The target is a fibronectin type III domain-containing protein from Sphingobacterium.

Target sequence: MKAKKVILNYADFYDDELNTLAGKVLDCLENHTVFVDLPVAIADLQVQAEDFRSKWQTASNGGSLLQIAMKNDAKALLASSLKDIAFYVNKVAAGSRSLLLSSGLQLEADPKPAKVPNTVTGEQLRDGRQRDQMDVLFKSLGRNHIYEYQIADTVDEQGQPIWDRTFYTSDSRGNVFAPTEPDTVYHLRIRAINNKGAGDWSNIASLKAR

Starting binder sequence: NDDRDLVKIMIRILRRQIEEVTRRVPGAEERLQRLMERVEEAARDSGDDSEEFDQFRRLFRIAQNRVNFELQRAAEEQ

Co-folded model of the target and the binder:
């Protein structure tokens, strides 16, 4: 479980959310006994929050492109100040949940519980660009995965592939197996790996080489 | 972070593969040495942001292609 932190980036907050947050932070940080060396003075933050709110109201009442741009500039300044304060609060609070909450800032959401990857699907062998090649195909599970695939051209006495060739890729595309032998049947299975471990093997896909 | 942990796994996989290749293919260690040095250098700071992680993933793909080529060529020449 990683240390708790408050949110650092406020540029993507909706205008009403940012306005509410700024008011809460001002109330919480006023006369705060721990957060006493703020990188943005409370008085300056107050001015920024009031300026943003005023320009936000103007832009919301049928605002021109100029009025919308002025609101966005005020928003950027306020968000930048809140980011500086959030860096400071994270540093001073050092993971203390009670101190973090006392700032009025929002805690970062806990990451979803990490687990091993889901089973890979869409596994397929396909004749490659050249006669002695096969393409290895499967559906991506996202960029934060490594894929382990195994290829077999022999089976045991029970008809189970003998997985004696292992390959790794970070991408679901452009994976080529070569060289193939004509009329040989190749078998494929794939699993994904993330930082928590390996998922289950896919179903077996097979193709006879040309 | 999760990206940095994944980079560590990728490096461990590559090191194991290169050890196997150098055991089985004479001269492969010299041919792959500079590639491995590039991968390890890139891995030291990869995962600090998504762009650095994506750059490392591209290098990992290049490295995997080279290692796989050496292993498959050695199997053909048996």
């Amino acid at each position: 479980m990683k240390a708790k932190k408050v949110i650092l980036n406020y540029a993507d907050f909706y205008d009403d959310e940012l306005n509410t947050l700024a008011g809460k932070v001002l109330d919480c940080l006023e006369n705060h006994t721990v957060f006493v060396d703020l990188p943005v003075a409370i008085a300056d933050l107050q001015v920024q929050a009031e300026d943003f709110r005023s320009k936000w109201q103007t832009a919301s009442n049928g605002g021109s492109l100029l009025q919308i741009a002025m609101k966005n500039d005020a928003k950027a300044l306020l968000a930048s100040s809140l980011k500086d304060i959030a860096f400071y609060v994270n540093k001073v609070a050092a993971g203390s949940r009670s101190l973090l909450l006392s700032s009025g800032l929002q805690l970062e959401a806990d990451p979803k519980p990490a687990k091993v990857p889901n089973t890979v699907t869409g596994e397929q062998l396909r004749d490659g660009r050249q006669r002695d090649q096969m393409d290895v195909l499967f559906k991506s599970l996202g960029r934060n995965h490594i894929y382990e695939y195994q290829i077999a051209d022999t089976v045991d006495e029970q008809g189970q592939p003998i997985w004696d060739r292992t390959f790794y890729t970070s991408d679901s595309r452009g994976n080529v197996f070569a060289p193939t032998e004509p009329d040989t049947v190749y078998h494929l299975r794939i699993r994904a790996i993330n930082n928590k471990g390996a998922g289950d093997w896919s179903n077996i896909a097979s193709l006879k080489a040309r | 972070n999760d990206d940095r942990d994944l980079v560590k796994i990728m490096i461990r996989i590559l090191r194991r593969q290169i050890e196997e290749v150098t055991r089985r293919v004479p001269g492969a260690e010299e041919r792959l040495q500079r590639l491995m040095e590039r991968v390890e250098e890139a891995a030291r700071d990869s995962g600090d942001d998504s762009e650095e992680f994506d750059q490392f993933r591209r290098l990992f793909r290049i490295a995997q292609n080279r290692v796989n080529f050496e292993l498959q060529r050695a199997a053909e020449e048996q």

All structures and binding effects described here are computed predictions, not laboratory measurements.

Q: In the starting binder, Ile9 rests against target Ile146 and Asn195, while Arg61 forms a salt bridge with target Asp171 and hydrogen bonds to the nearby backbone. What does Ile9Leu/Arg61Tyr do?

A: Predicted affinity decreases sharply. Both new side chains only graze the target. Tyrosine cannot replace arginine's charge, which may contribute, though the two edits cannot be separated. The starting binder remains the parent sequence, the best design so far, on which the next step builds.

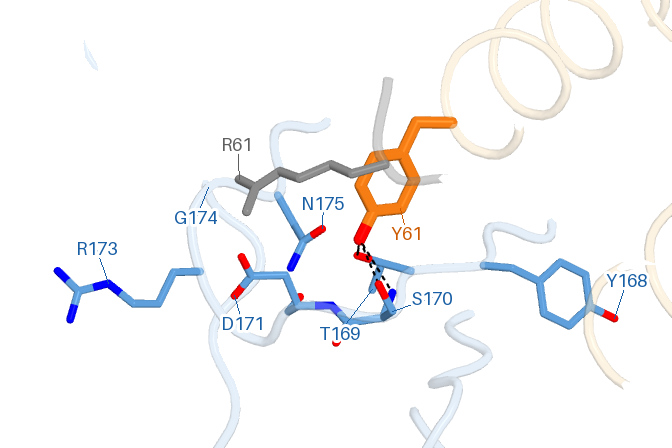
Arg61Tyr near target Thr169, Ser170 and Asp171, with the old side chain gray, the new one orange and target residues blue. In every panel, a dashed line is a polar contact in that particular model; the description keeps to bonds found in a majority of the models.

Q: Binder Ile9 lies against target Ile146 and Asn195, whereas binder Glu76 has no steady partner. How does Ile9Val/Glu76Ala fare?

A: Predicted affinity is about unchanged, and neither edit is kept. The shorter Val9 only brushes the target, while Ala76 meets target Pro179. A loss at one end of the interface may offset a gain at the other.

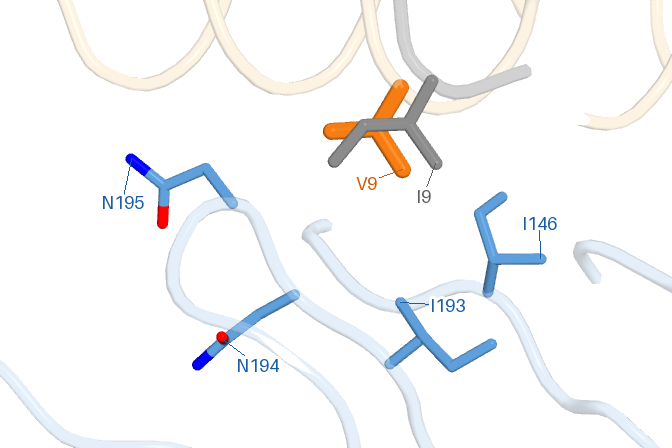
Ile9Val beside target Ile146, Ile193, Asn194 and Asn195.

Q: Binder Leu6 sits among target Asn144, His145, Ile146 and Asn194, and binder Arg61 pairs with target Asp171. What follows from Leu6Met/Arg61Gln?

A: The predicted effect is positive, and this becomes the parent sequence. The binder shifts its pose, with Met6 keeping leucine's neighbours. Gln61 gives up the salt bridge but hydrogen bonds to target Thr169, Ser170 and the backbone of Asp171. Binder Asn1 and Asp3 also reach target Tyr14. An amide, able to donate and accept hydrogen bonds, plausibly suits the target's hydroxyl groups, though methionine may share the credit.

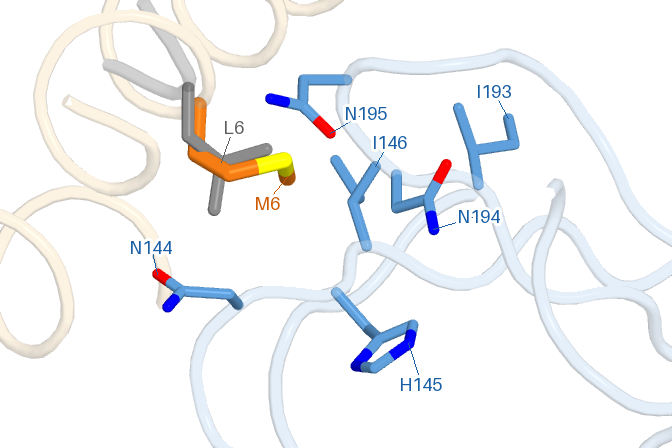
Leu6Met among target Asn144, His145, Ile146 and Asn194, with the old binder laid onto the new pose.

Q: On the binder's third helix, Gln64 leans on target Tyr168 and Asn65 skims target Asn175. What is the effect of Gln64Phe/Asn65His?

A: Predicted affinity decreases, so the edits are dropped. Phe64 touches target Tyr168 and Thr169, and His65 settles against target Asn175. The binder's N-terminus leaves target Asp12 and Tyr14, but the contacts give no clear reason for the decline.

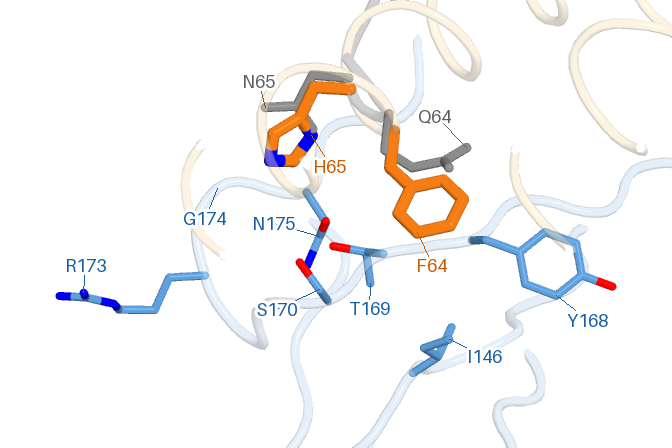
Gln64Phe/Asn65His near target Tyr168, Thr169 and Asn175.

Q: Binder Phe53 lies along target Arg143, and binder Leu71 is at the edge of target Thr166 and Phe167. What happens with Phe53Tyr/Leu71Ile?

A: The predicted effect is negative, and the parent sequence stands. Tyr53 adds a hydrogen bond to the backbone of target Arg143, and Ile71 meets target Phe167. These local gains do not explain the result, although contacts with target Tyr14 and Asp15 disappear elsewhere.

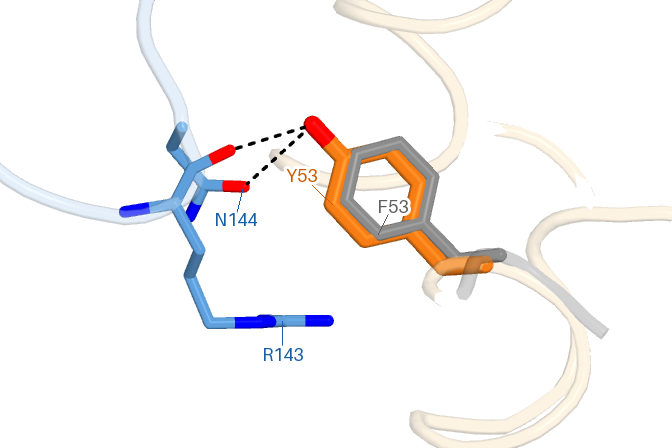
Phe53Tyr beside target Arg143 and Asn144, with the old binder overlaid on the new pose.

Q: Binder Asp54 forms a salt bridge with target Arg143. Binder Gln72 touches target Phe167 and Phe177 and hydrogen bonds to the target backbone at Val176 and Ala178. How does Asp54Gln/Gln72His compare?

A: There is a large decrease in predicted affinity, and the pair is discarded. The pose shifts, Gln54 hardly reaches target Arg143, and His72 rests on target Pro179 instead. Losing both a charge pair and backbone hydrogen bonds probably removes two anchors at once.

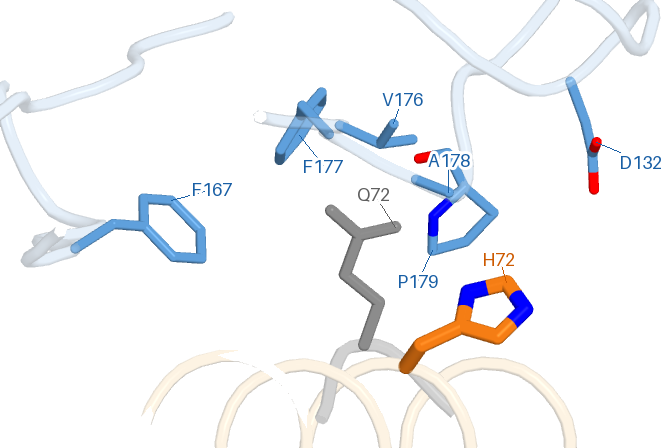
Gln72His near target Phe167, Val176, Phe177, Ala178 and Pro179.

Q: In the parent sequence, Ile9 touches target Asn195 and Gln64 touches target Tyr168. What does Ile9Ser/Gln64Met bring?

A: The predicted effect is roughly neutral, and the edits are not carried forward. Ser9 makes only faint contact, while Met64 stays against target Tyr168. The N-terminal contacts with target Asp12 and Tyr14 vanish here too, suggesting that they matter little.

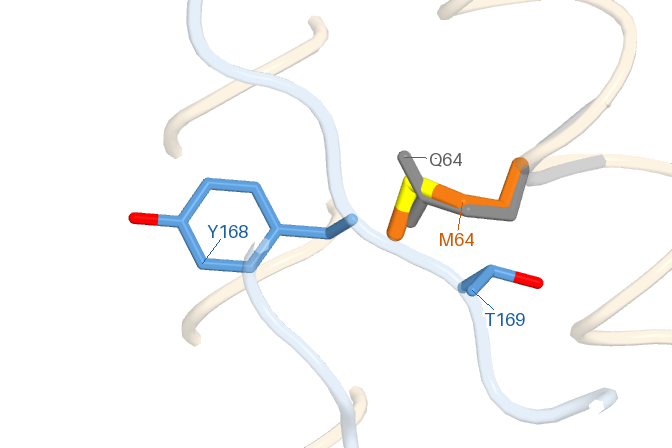
Gln64Met beside target Tyr168 and Thr169, with the old binder laid onto the new pose.

Q: Binder Asp2 hydrogen bonds to target Asn195, and the backbone of binder Ser50 does so to target Arg143. What comes of Asp2Leu/Ser50Trp?

A: Predicted affinity decreases, leaving the parent sequence in place. Leu2 lies against target Asn144, and Trp50 only grazes target Arg143. Both hydrogen bonds are gone, and hydrophobic bulk seems a poor substitute beside these polar loops.

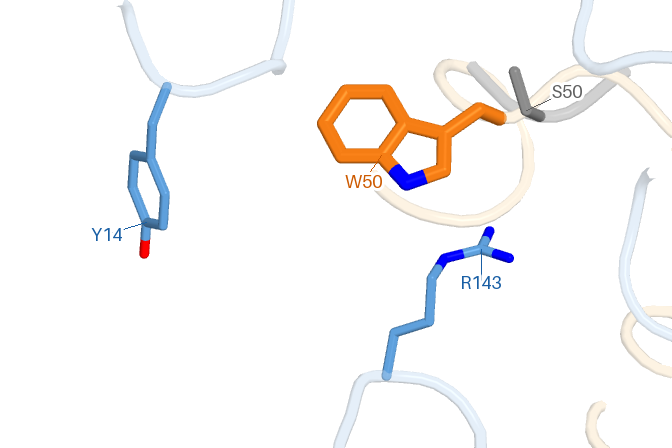
Ser50Trp with target Tyr14 and Arg143.

Q: On the binder's first helix, Ile9 meets target Asn195 and Gln17 meets target Tyr168. How does Ile9Val/Gln17Phe turn out?

A: The predicted effect is strongly negative, and neither edit stays. Both new residues make only marginal contact, and binder Asn68 loses its hydrogen bond to the backbone of target Tyr168. Ile9Val appeared earlier in a neutral step, so suspicion falls on Phe17, although that step had a different parent sequence and partner edit.

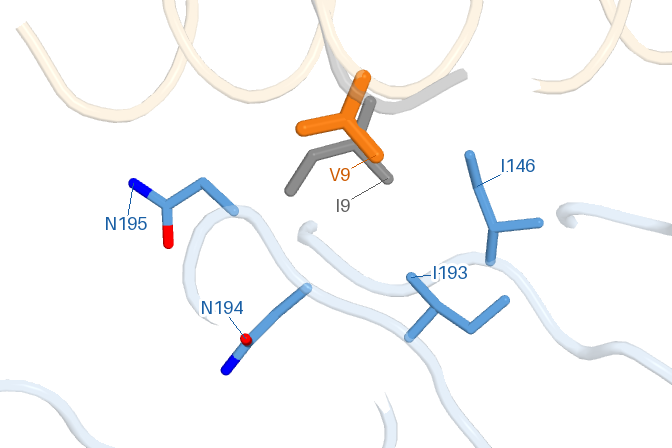
Ile9Val near target Ile146, Ile193 and Asn195, with the old binder overlaid on the new pose.

Q: Binder Arg4 pairs with target Asp12, hydrogen bonds to the backbone of target Ala11 and sits near the like charge of target Lys75. With binder Gln17 against target Tyr168, what does Arg4Ala/Gln17Phe do?

A: Predicted affinity decreases steeply, and the pair is set aside. Ala4 has no lasting contact, while Phe17 remains beside target Tyr168. The lost salt bridge may matter, but a second large drop with Phe17 suggests that this ring replaces the polar glutamine poorly.

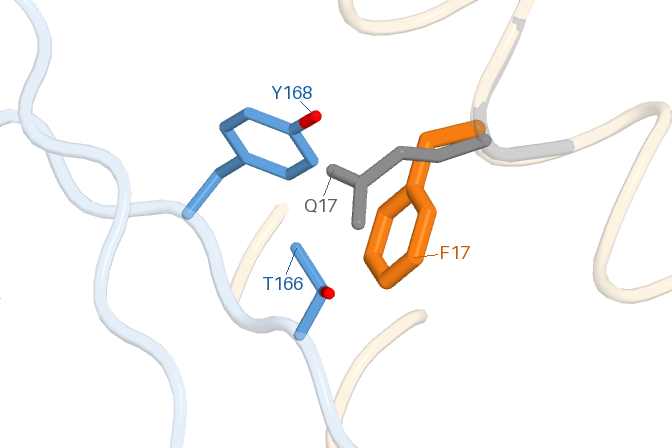
Gln17Phe beside target Thr166 and Tyr168, with the old binder laid onto the new pose.

Q: In a binder loop, Gly47 skims target Tyr14. Its neighbour Asp48 forms salt bridges with target Lys71 and Lys75 and shares a backbone hydrogen bond with the like-charged target Asp15. What about Gly47Asp/Asp48Asn?

A: This step has a negative predicted effect and is not kept. Both new residues hydrogen bond to the target backbone at Asp15, and Asn48 also bonds to target Asp16, Trp56 and Ser60. These bonds may not repay the lost salt bridges, and replacing glycine could strain the loop.

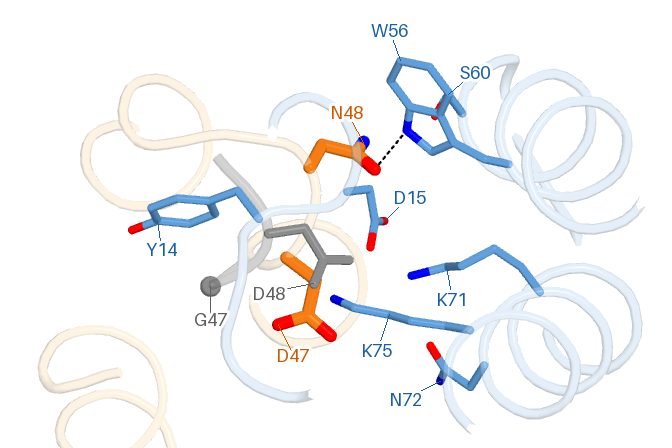
Gly47Asp/Asp48Asn near target Asp15, Trp56, Ser60, Lys71 and Lys75, with the old binder overlaid on the new pose.

Q: Binder Ile9 contacts target Asn195, and binder Phe53 lies along target Arg143. What results from Ile9Trp/Phe53His?

A: Predicted affinity decreases greatly, so the parent sequence holds. Trp9 reaches target Ile193, but His53 leaves target Arg143 and only brushes Asn144. Histidine may support the arginine less well than phenylalanine does, and the bulky tryptophan may displace the first helix, where binder Asp2 loses its bond to target Asn195.

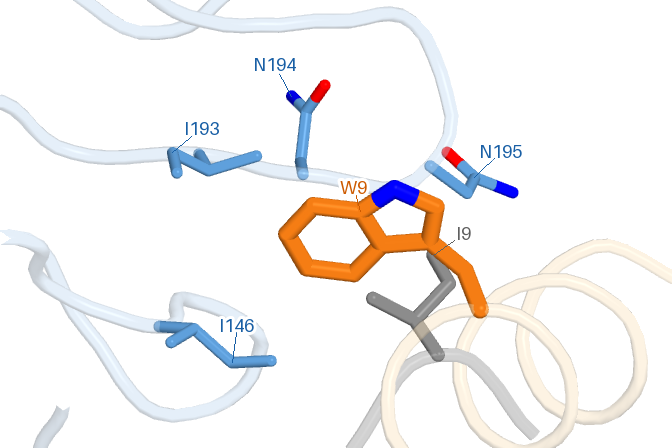
Ile9Trp among target Ile146, Ile193, Asn194 and Asn195.

Q: Binder Asp5 hydrogen bonds to target Asn195, and binder Asp48 engages target Asp15, Lys71 and Lys75. How does Asp5Tyr/Asp48Tyr fare?

A: The predicted effect is strongly negative, and the edits are dropped. The variant cannot be placed reliably on the target, so its contacts offer no explanation. Exchanging two small, charged side chains for large rings may disrupt their polar pairings.

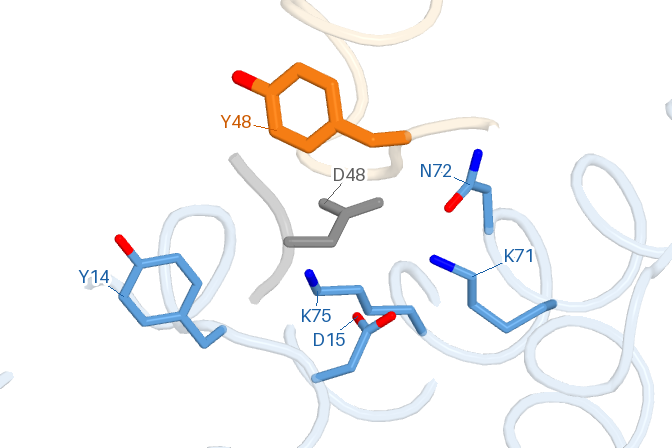
Asp48Tyr near target Asp15, Lys71 and Lys75, with the variant laid onto the earlier design's pose.

Q: Binder Asn1 touches target Tyr14 and hydrogen bonds to the backbone of target Asp12. Binder Asn68 touches target Phe167 and bonds to the backbone of target Tyr168. What does Asn1Lys/Asn68Phe change?

A: Predicted affinity decreases sharply, and neither edit is retained. Lys1 finds no steady partner. Phe68 still meets target Phe167 but cannot hydrogen bond to the strand's backbone, a likely cost. Binder Arg57 also loses its bond to the backbone of target Arg143.

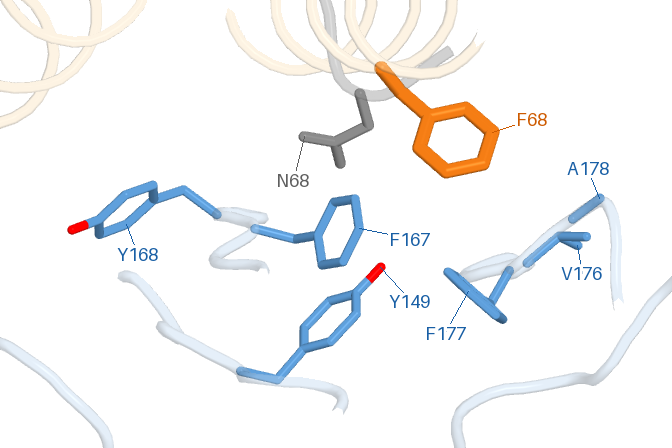
Asn68Phe near target Phe167, Tyr168 and Phe177.

Q: With binder Ile9 against target Asn195 and binder Gln17 against target Tyr168, what is the effect of Ile9Leu/Gln17Trp?

A: The predicted effect is negative, and the parent sequence is unchanged. Leu9 meets target Ile146, Ile193 and Asn194. Trp17 lies on target Phe167 and Tyr168 and hydrogen bonds to the backbone of Thr166. Costs elsewhere may outweigh these gains: binder Asp2 loses its bond to target Asn195, and binder Arg57 approaches the like charge of target Arg143.

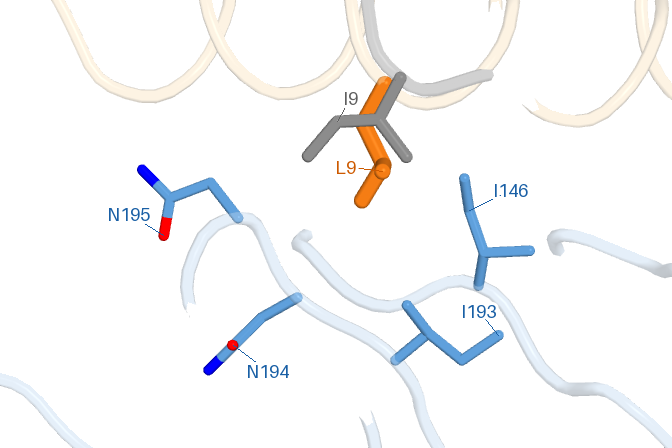
Ile9Leu beside target Ile146, Ile193, Asn194 and Asn195.

Q: Binder Phe60 rests on target Ile146 and Ser170, and one helical turn away Gln64 rests on target Tyr168. What happens with Phe60Trp/Gln64Met?

A: Predicted affinity increases, and both edits enter the parent sequence. Trp60 keeps the old partners and extends to target Tyr168 and Thr169, while Met64 stays on that tyrosine. The larger ring probably covers this patch more fully, with flexible, nonpolar methionine alongside. Gln64Met was earlier part of a neutral pair, which hints at tryptophan's contribution without isolating it.

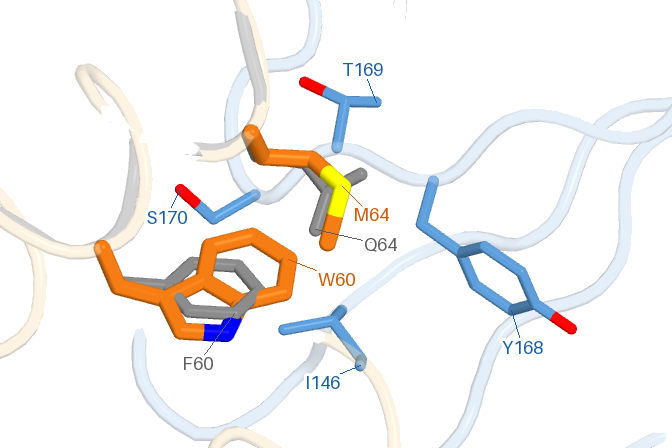
Phe60Trp/Gln64Met against target Ile146, Tyr168, Thr169 and Ser170, with the old binder laid onto the new pose.

Q: Binder Met6 nestles among target Asn144, His145, Ile146 and Asn194. Binder Asn68 touches target Phe167 and bonds to the backbone of target Tyr168. How does Met6Thr/Asn68Leu compare?

A: A large decrease in predicted affinity rules this pair out. Thr6 reaches only target Asn144, and Leu68 keeps target Phe167 without the hydrogen bond. Binder Gln72 also loses its hold on target Phe167 and Val176. Threonine seems too short for its site, and position 68 again appears to need a polar group.

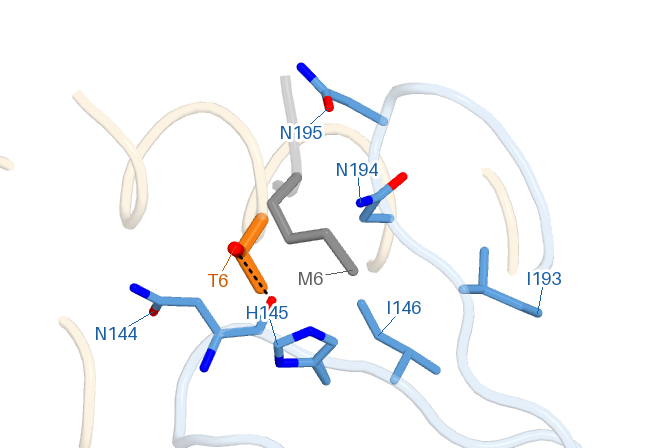
Met6Thr among target Asn144, His145, Ile146 and Asn194.

Q: Near the binder's C-terminus, Ala75 has no steady partner and Glu76 now touches target Pro179. What does Ala75Leu/Glu76Ala do?

A: The predicted effect is positive, and both edits are kept. Leu75 reaches target Arg165 and Phe167, while Ala76 stays against target Pro179. Binder Leu71 also settles onto target Phe167, and binder Gln72 gains a bond to the backbone of target Ala178. A hydrophobic cluster around the target's phenylalanine is the likely benefit, though removing the glutamate may also help.

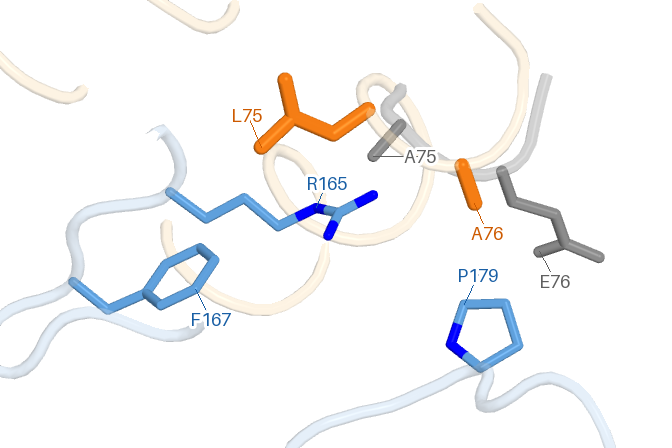
Ala75Leu/Glu76Ala near target Arg165, Phe167 and Pro179, with the old binder overlaid on the new pose.

That step gives the best design overall, Leu6Met/Phe60Trp/Arg61Gln/Gln64Met/Ala75Leu/Glu76Ala, with a large increase in predicted affinity over the starting binder.

Final binder sequence: NDDRDMVKIMIRILRRQIEEVTRRVPGAEERLQRLMERVEEAARDSGDDSEEFDQFRRLWQIAMNRVNFELQRALAEQ

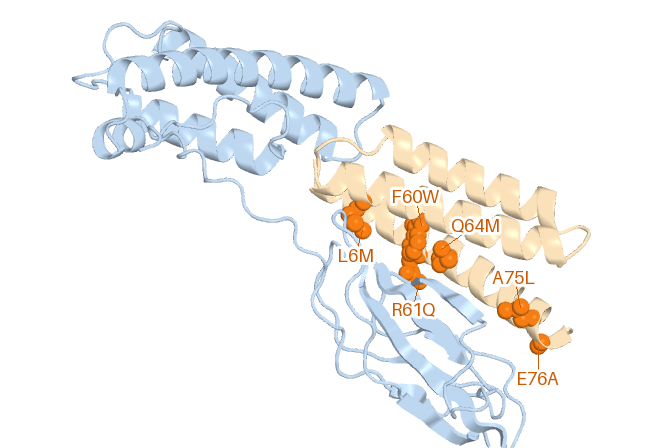
The whole final complex, with the target pale blue, the binder pale orange and side chains that differ from the start as orange spheres.

Against this target, the predictions favor nonpolar cover for Ile146, Phe167 and Tyr168. On the binder, that means a long side chain such as methionine at position 6, a broad aromatic ring at 60 with methionine at 64, and leucines at 71 and 75. Because the edits came in pairs, each individual preference is an inference.

The predictions also favor polar anchors around this cover. Amides at binder positions 61, 68 and 72 hydrogen bond to target Thr169 and Ser170 and to the target backbone at Tyr168, Val176 and Ala178, while binder Gln17 bonds to the backbone of target Thr166. Binder Asp54 and Phe53 give target Arg143 an opposite charge and a ring to lie against, and binder Asp2 and Asp5 meet target Asn195.

The predictions argue against aromatic residues at binder position 17, nonpolar ones at 68, a short side chain at 6, replacing Phe53, and removing the charge at 48 or 54. No step that edits position 9 increases predicted affinity. Added bulk is favored where it extends nonpolar contact and leaves the main polar anchors in place.